The target is an ASCH domain-containing protein from Sphingomonadaceae: MRAISLWQPWASAIPLGHKSIETRHWATPYRGELAIHAAKRFAREEREFAQIERALGRMPARLPLGAIVAVVDLIDVRTSDDLLAEGIGPIEKLYGNYGPGRFGWVLANVRPLREPVGCVGRQGFWTLPDVVVAAVRESIAT

The starting design is a 77-residue minibinder: MRELKRLMRAVVRDEVSPEVLRRLESALKEWVAEAYASGDELEQRFAHMAQGASEAYVAGEMSLEDFKVILRAAARR

In silico complex, binder last:
């Protein structure tokens, strides 16, 4: 299972239903299952963003760190310019970075984990260890 | 940036008009461009947060009170 890491609160915005496009400065031809990993980093500015979103009722008080929080399907990769031209909603824009030369990874079929699965994150596009995959599939089981 | 912060504080103080909102929209576009040029990812995210909030408020999709919450935080940057 492939994975990407996001800082909080943007990682949890996906399973909470506020974010369906992950913005990156690079594209991928990959399509399929994608684990969403919440990075262990949660510095002052990320905490400030999370506090704003909590005050607006979009975020809980506690956010998982250093853990898998959801599995999604990566269904498309679009340029930020194309996405902006088609009219993305203001909440989606709020949870992204749509600068020139960037890409939106379009996510679908969001499966939140019942319990976050602890895992050391990596930069870029990486692969979950098999033991972590087993734990993740158990946590999203019906 | 000085005009941007003035406009954000004006909205926070209920000094809201179509002219204030139009000038704020222009200033937010400039901030997004500056944040991108700086390469500071967190600055970029806060700029997009403020821009998205302005668009939501103008569209009637966000209350003035919620818009003020975001602008107070953005003005402290």
């Amino acid at each position: 299972m492939r994975a990407i890491s996001l800082w909080q609160p943007w990682a949890s915005a996906i399973p909470l239903g506020h974010k369906s496009i992950e913005t990156r400065h690079w594209a991928t031809p990959y399509r399929g299952e994608l684990a969403i990993h919440a990075a262990k980093r949660f510095a002052r500015e990320e905490r400030e963003f999370a506090q704003i979103e909590r005050a607006l009722g979009r975020m809980p008080a506690r956010l998982p760190l250093g853990a898998i929080v959801a599995v999604v399907d990566l269904i498309d990769v679009r340029t930020s310019d194309d996405l902006l031209a088609e009219g993305i909603g203001p909440i989606e824009k709020l949870y992204g970075n749509y600068g020139p030369g960037r890409f939106g990874w379009v996510l679908a079929n969001v499966r939140p984990l019942r319990e976050p699965v602890g895992c050391v994150g990596r930069q870029g596009f990486w692969t979950l260890p098999d033991v972590v995959v087993a734990a993740v599939r158990e946590s999203i089981a019906t | 940036m000085r005009e941007l912060k003035r406009l954000m504080r004006a909205v926070v103080r209920d000094e809201v008009s179509p002219e204030v909102l139009r000038r704020l929209e222009s200033a937010l576009k400039e901030w997004v461009a500056e944040a991108y040029a700086s390469g500071d990812e967190l600055e970029q995210r806060f700029a997009h947060m403020a821009q998205g909030a302005s668009e939501a408020y103008v569209a009637g999709e966000m209350s003035l009170e919620d818009f003020k919450v975001i602008l107070r935080a953005a003005a402290r940057r």

The binder's third helix lies across a site that includes target Trp7, Trp10, Phe49 and Leu94, with acidic Glu45 and Glu46 alongside. Its fourth helix meets target Ile52 and Leu56, while its second and third reach the target loop from Asn97 to Pro100. All structures and outcomes here are computed rather than measured, so real binding may differ.

What happens with p.Ala74Met, in the binder's fourth helix?

Predicted affinity rises sharply, and this candidate becomes the best design so far. Alanine has no steady target contact, whereas methionine just grazes target Ile52. Elsewhere, binder Met49 gains contact with target Glu53, and binder Glu61 with target Pro90. The larger side chain may adjust how the helices sit, since its own contact hardly explains the gain.

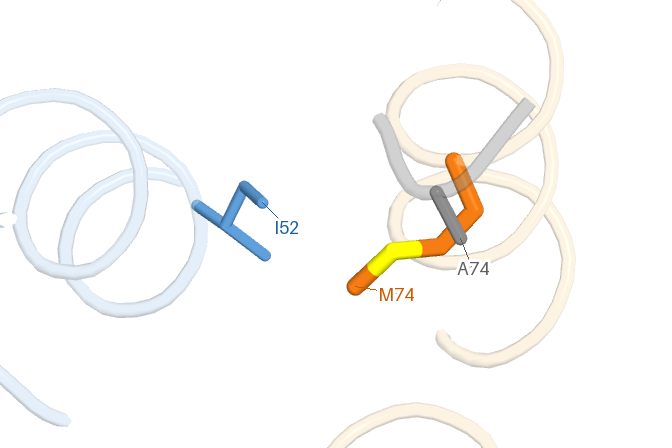
The p.Ala74Met substitution, with the old side chain in gray, the new one in orange and target Ile52 in blue. Here and below, any dashes link polar atoms that lie close in one sampled model; only those that persist from model to model count as bonds in the text.

How does p.Leu42Arg fare in the third helix?

It is strongly disfavored by the calculation. Binder Leu42 rests against target Trp7, Trp10 and Glu45, but with arginine the binder cannot be placed reliably. A charged group probably suits the two tryptophans poorly, despite the acids nearby.

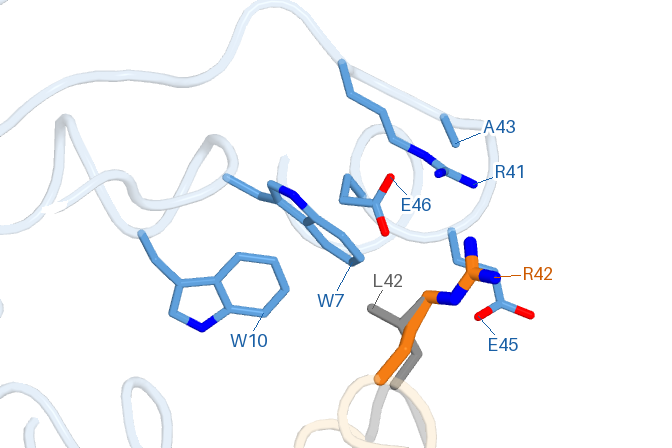
The p.Leu42Arg substitution near target Trp7, Trp10, Glu45 and Glu46.

What about p.Glu41Val, one position earlier?

Predicted affinity falls. Glutamate lies against target Trp7, while the shorter, branched valine only brushes target Asn97. Losing the tryptophan contact may outweigh a new hydrogen bond from binder Arg45 to the backbone of target Tyr95.

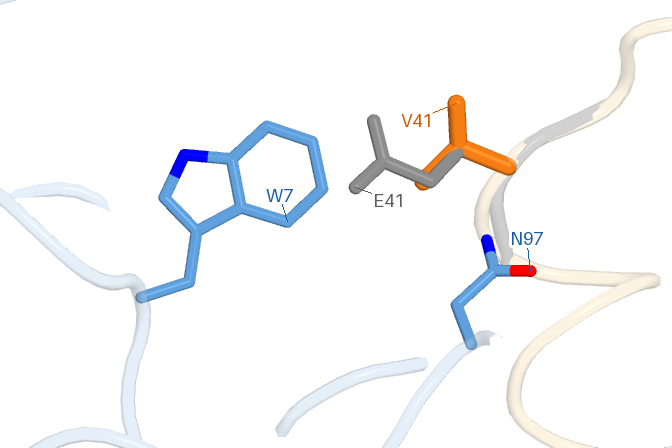
The p.Glu41Val substitution with target Trp7 and Asn97.

What comes of pairing p.Glu41Gly with p.Met74Leu?

The modelled interface deteriorates markedly. Glycine gives up target Trp7, while leucine, like methionine, only skims target Ile52. Binder Tyr36 and His48 also lose hydrogen bonds to the backbone of target Tyr98. Flexible glycine may loosen the third helix, though the two effects cannot be separated.

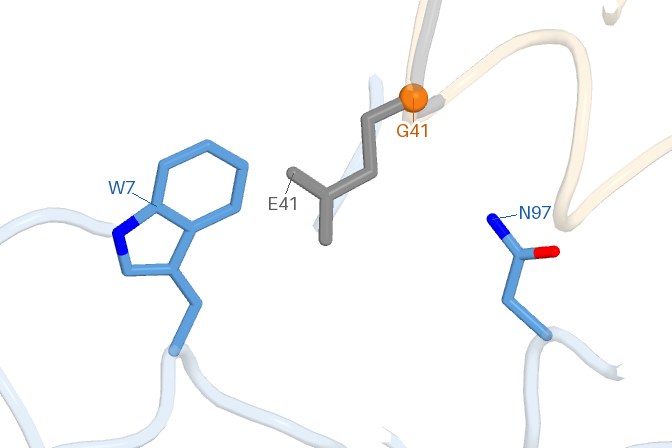
The p.Glu41Gly substitution with target Trp7 and Asn97.

How does p.Glu41Gln do alongside p.Glu61Arg, in the loop after the third helix?

Predicted affinity decreases steeply. The original glutamates touch target Trp7 and Pro90, respectively, and this candidate has no dependable placement to compare with them. Together the substitutions make the binder more positive, but the cause of the decline is unclear.

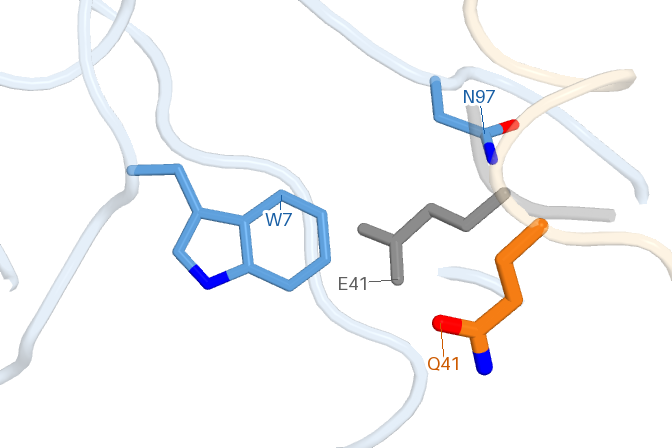
The p.Glu41Gln substitution with target Trp7 and Asn97.

What do p.His48Gln and p.Met49Tyr do in the middle of the third helix?

The modelled interface improves, and both join Met74 in the best design so far. Glutamine keeps histidine's hydrogen bond to the backbone of target Tyr98 and adds one to Asn97. Tyrosine retains methionine's contacts with target Phe49, Ile52, Glu53 and Leu94, adding a hydrogen bond to Glu53. Binder Glu41 meanwhile trades target Trp7 for a salt bridge with target Arg102. A ring tipped with a hydroxyl plausibly suits a hydrophobic patch with an acidic edge, but either substitution could account for the gain.

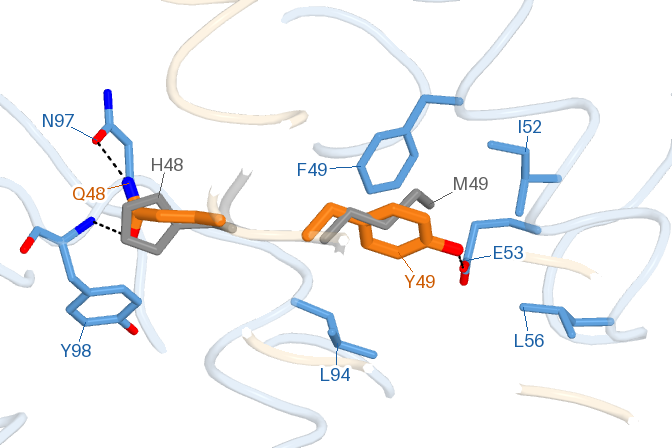
The p.His48Gln and p.Met49Tyr substitutions among target Phe49, Ile52, Glu53, Leu94, Asn97 and Tyr98.

How does the binder's loop respond to p.Glu61Pro?

Predicted affinity holds about level, so glutamate stays. Both side chains sit against target Pro90, suggesting that this contact does not need a negative charge.

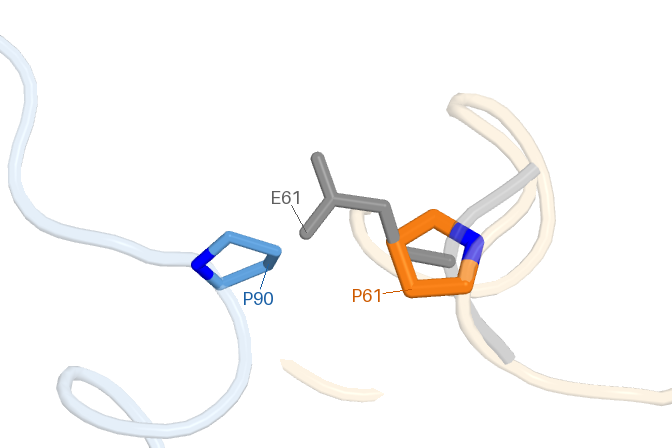
The p.Glu61Pro substitution beside target Pro90.

What follows from p.Glu41Asp with p.Leu42Glu?

Predicted affinity falls a long way. The shorter aspartate loses the salt bridge to target Arg102. Glutamate at binder position 42 gives up leucine's contacts with both target tryptophans and brings a negative charge close to target Glu45. Lost hydrophobic contact and charge repulsion probably both contribute.

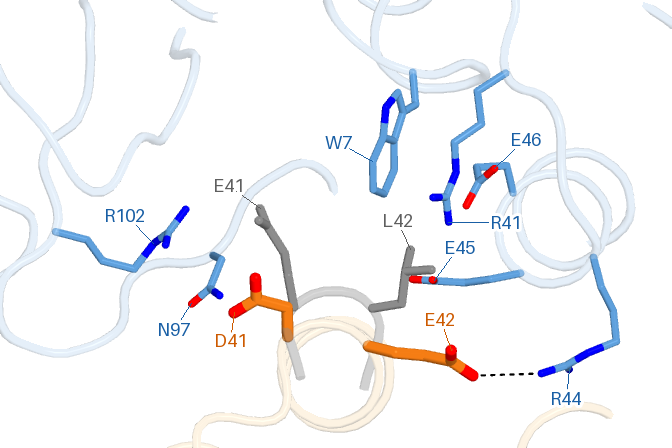
The p.Glu41Asp and p.Leu42Glu substitutions near target Trp7, Glu45, Glu46 and Arg102.

What is the effect of p.Leu42Trp with p.Phe46Tyr, a helical turn away?

The calculation shows no clear preference, and neither is kept. Tryptophan preserves leucine's contacts and also reaches target Phe49, while tyrosine adds a hydrogen bond to target Glu48. However, salt bridges from binder Glu41 to target Arg102 and from binder Arg77 to target Glu48 disappear, perhaps cancelling the gains.

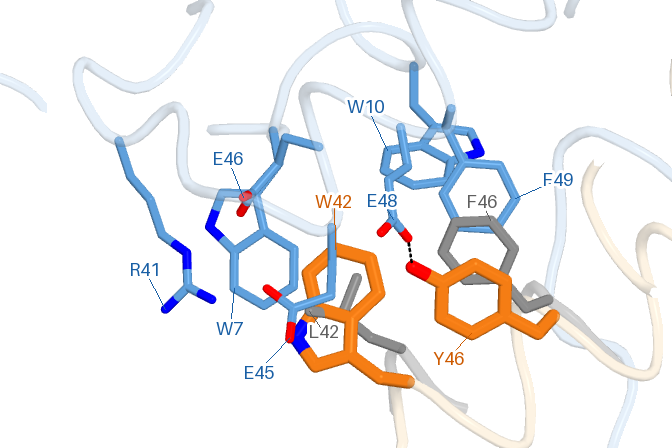
The p.Leu42Trp and p.Phe46Tyr substitutions with target Trp7, Trp10, Glu48 and Phe49.

How does p.Glu41Val fare when combined with p.Glu61Ile?

Predicted affinity is essentially unchanged, and the pair is set aside. Valine forfeits the salt bridge to target Arg102, while isoleucine keeps target Pro90 and adds Ile91. That extra hydrophobic contact may offset a loss, or valine may cost less now that binder Glu41 has already left target Trp7.

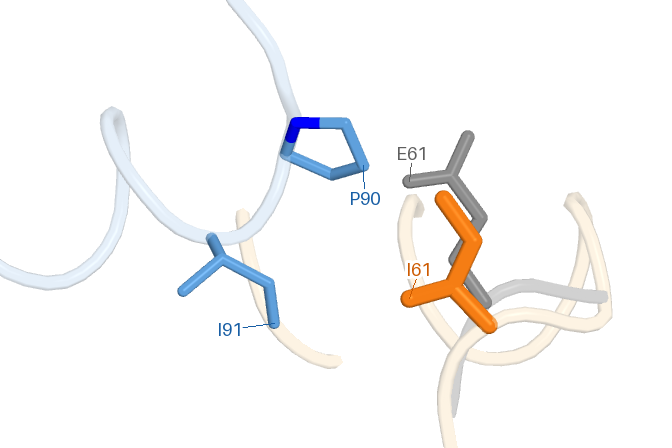
The p.Glu61Ile substitution beside target Pro90 and Ile91.

What does p.Tyr36Met do in the second helix?

The modelled interface is about as good as before, and tyrosine remains. Methionine keeps contact with target Gly99 but loses Pro100, along with hydrogen bonds to Asn97 and the Gly99 backbone. Binder Glu41 may compensate by regaining target Trp7 and hydrogen bonding to target Asn97.

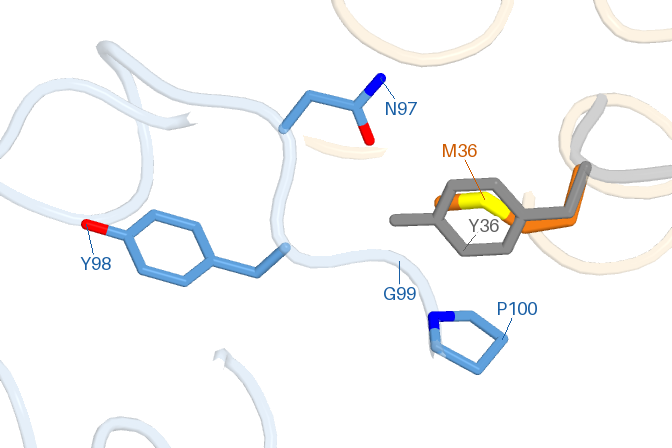
The p.Tyr36Met substitution beside target Asn97, Tyr98, Gly99 and Pro100.

Where do p.Arg45Glu and p.Met74Asn lead?

This candidate is heavily disfavored by the calculation. In the third helix, binder Arg45 leans on target Trp10 close to the like charge of target Arg102, so reversing its charge might seem helpful. Yet with glutamate there and polar asparagine replacing Met74 near target Ile52, the binder's placement becomes uncertain. No reliable contacts show which substitution is responsible.

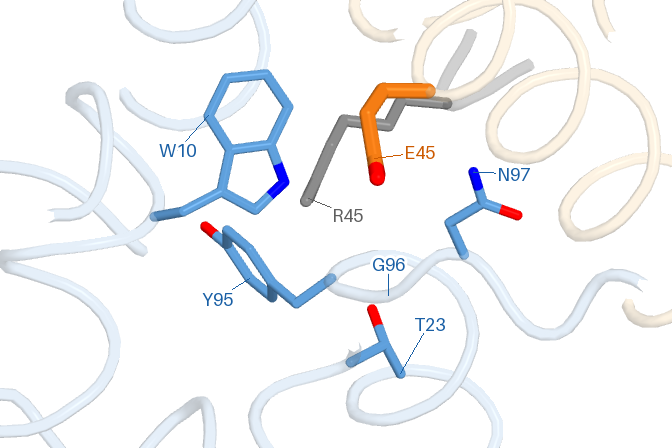
The p.Arg45Glu substitution near target Trp10, Thr23, Tyr95 and Asn97.

What if p.Tyr36Phe removes only the hydroxyl?

Predicted affinity scarcely moves, and the best design so far stands. The ring still meets target Gly99 and Pro100 without tyrosine's hydrogen bonds. Together with the methionine result, this suggests that those bonds add little overall.

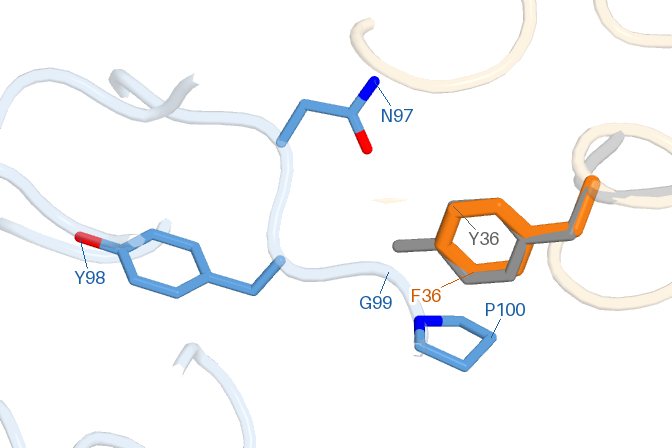
The p.Tyr36Phe substitution beside target Asn97, Tyr98, Gly99 and Pro100.

And what of p.Tyr49Phe together with p.Met74Gln?

Predicted affinity decreases. The binder's new phenylalanine keeps tyrosine's neighbors but cannot hydrogen bond to target Glu53. Glutamine loses methionine's light touch on target Ile52, and binder Ala56 parts from target Pro90. The missing hydroxyl, the more polar position 74 or both may be responsible.

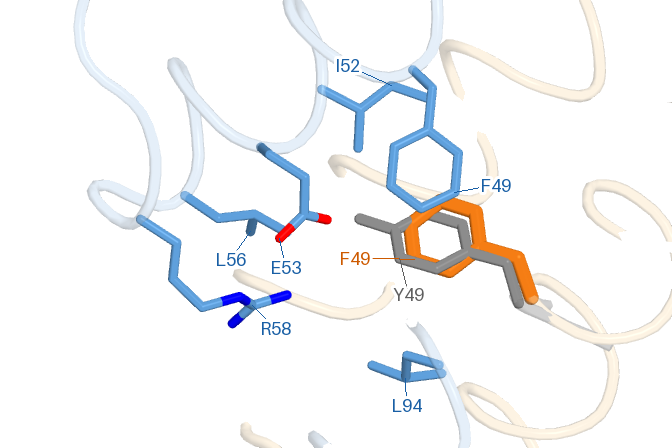
The p.Tyr49Phe substitution among target Phe49, Ile52, Glu53 and Leu94.

How does the third helix take p.Tyr49Leu with p.Gln51Val?

The modelled interface deteriorates greatly. Leucine still meets target Phe49, Ile52 and Leu94 but no longer reaches Glu53, and valine loses glutamine's faint contact with target Lys93. Binder Gln48 also loses its hydrogen bonds to target Asn97 and Tyr98. A smaller side chain at 49 and valine's low helix propensity could each disturb the fit.

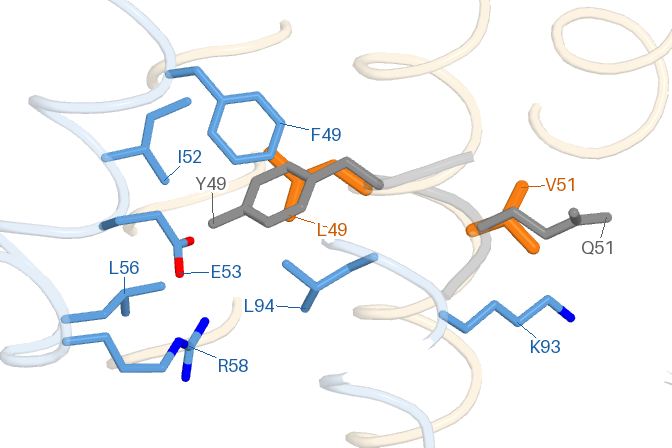
The p.Tyr49Leu and p.Gln51Val substitutions among target Phe49, Ile52, Glu53, Lys93 and Leu94.

What results from p.Glu55Ala, further along that helix?

Predicted affinity stays much the same, and the substitution is not carried forward. Alanine removes a salt bridge to target Lys93, and binder Ala56 loses contact with target Pro90. The bridge may be worth little because water competes for both charges.

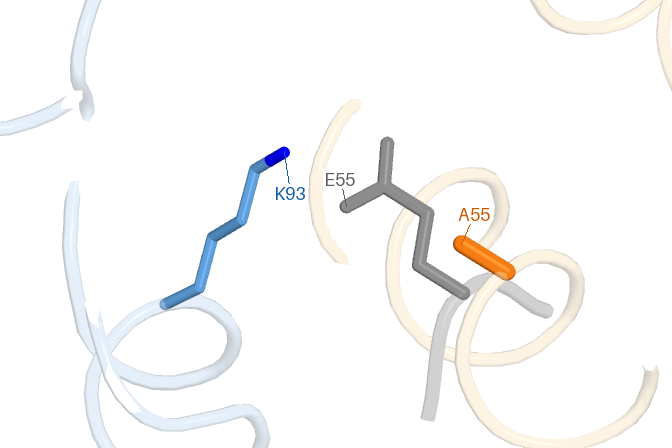
The p.Glu55Ala substitution beside target Lys93.

What does p.Phe46Tyr do when paired with p.Arg77Gln at the binder's C-terminus?

Predicted affinity falls. Tyrosine keeps phenylalanine's contacts with target Glu45 and Phe49 and adds a hydrogen bond to the Glu45 backbone. Glutamine loses arginine's salt bridge to target Glu48 and finds no steady partner. Removing a positive charge beside this acidic helix is a plausible cause, although neither substitution is tested alone.

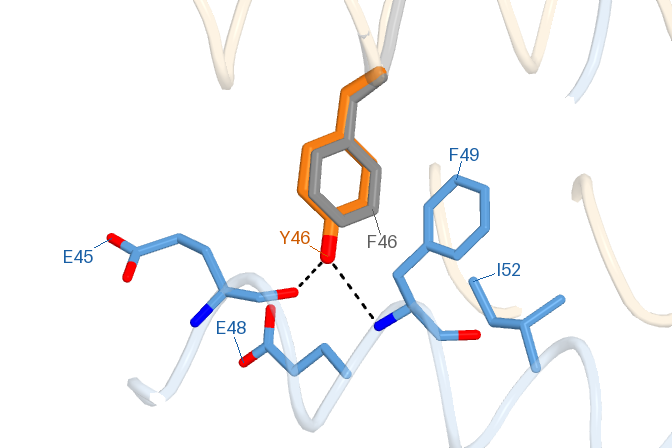
The p.Phe46Tyr substitution with target Glu45, Glu48, Phe49 and Ile52.

Which design comes out best overall?

It carries p.His48Gln, p.Met49Tyr and p.Ala74Met, with a confidently modelled interface and predicted affinity far above that of the start: MRELKRLMRAVVRDEVSPEVLRRLESALKEWVAEAYASGDELEQRFAQYAQGASEAYVAGEMSLEDFKVILRAMARR

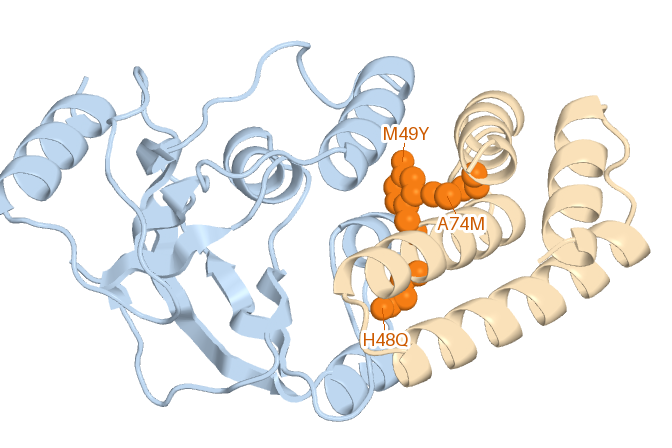
The whole final complex, with the target in pale blue, the binder in pale orange and side chains that differ from the start as orange spheres.

What does this target want from a binder?

The predictions favor an interface carried by the binder's third helix. Position 42 suits a hydrophobic side chain against target Trp7 and Trp10, with an aromatic ring at 46 against target Phe49. Binder Gln48 and Tyr49 are favored as a pair, combining hydrophobic contact with hydrogen bonds to target Asn97, Tyr98 and Glu53. In the fourth helix, which covers target Ile52 and Leu56, methionine is strongly preferred to alanine at 74 despite little direct contact. Binder Arg45 and Arg77 seem worth keeping, though the evidence comes from paired substitutions.

The calculation tolerates methionine or phenylalanine at binder position 36, alanine at 55 and proline at 61, so not every hydrogen bond or salt bridge appears to matter. It disfavors most candidates that replace Glu41, every tested pair that replaces Tyr49 or Met74, and, by a wide margin, both candidates that put a charge at 42.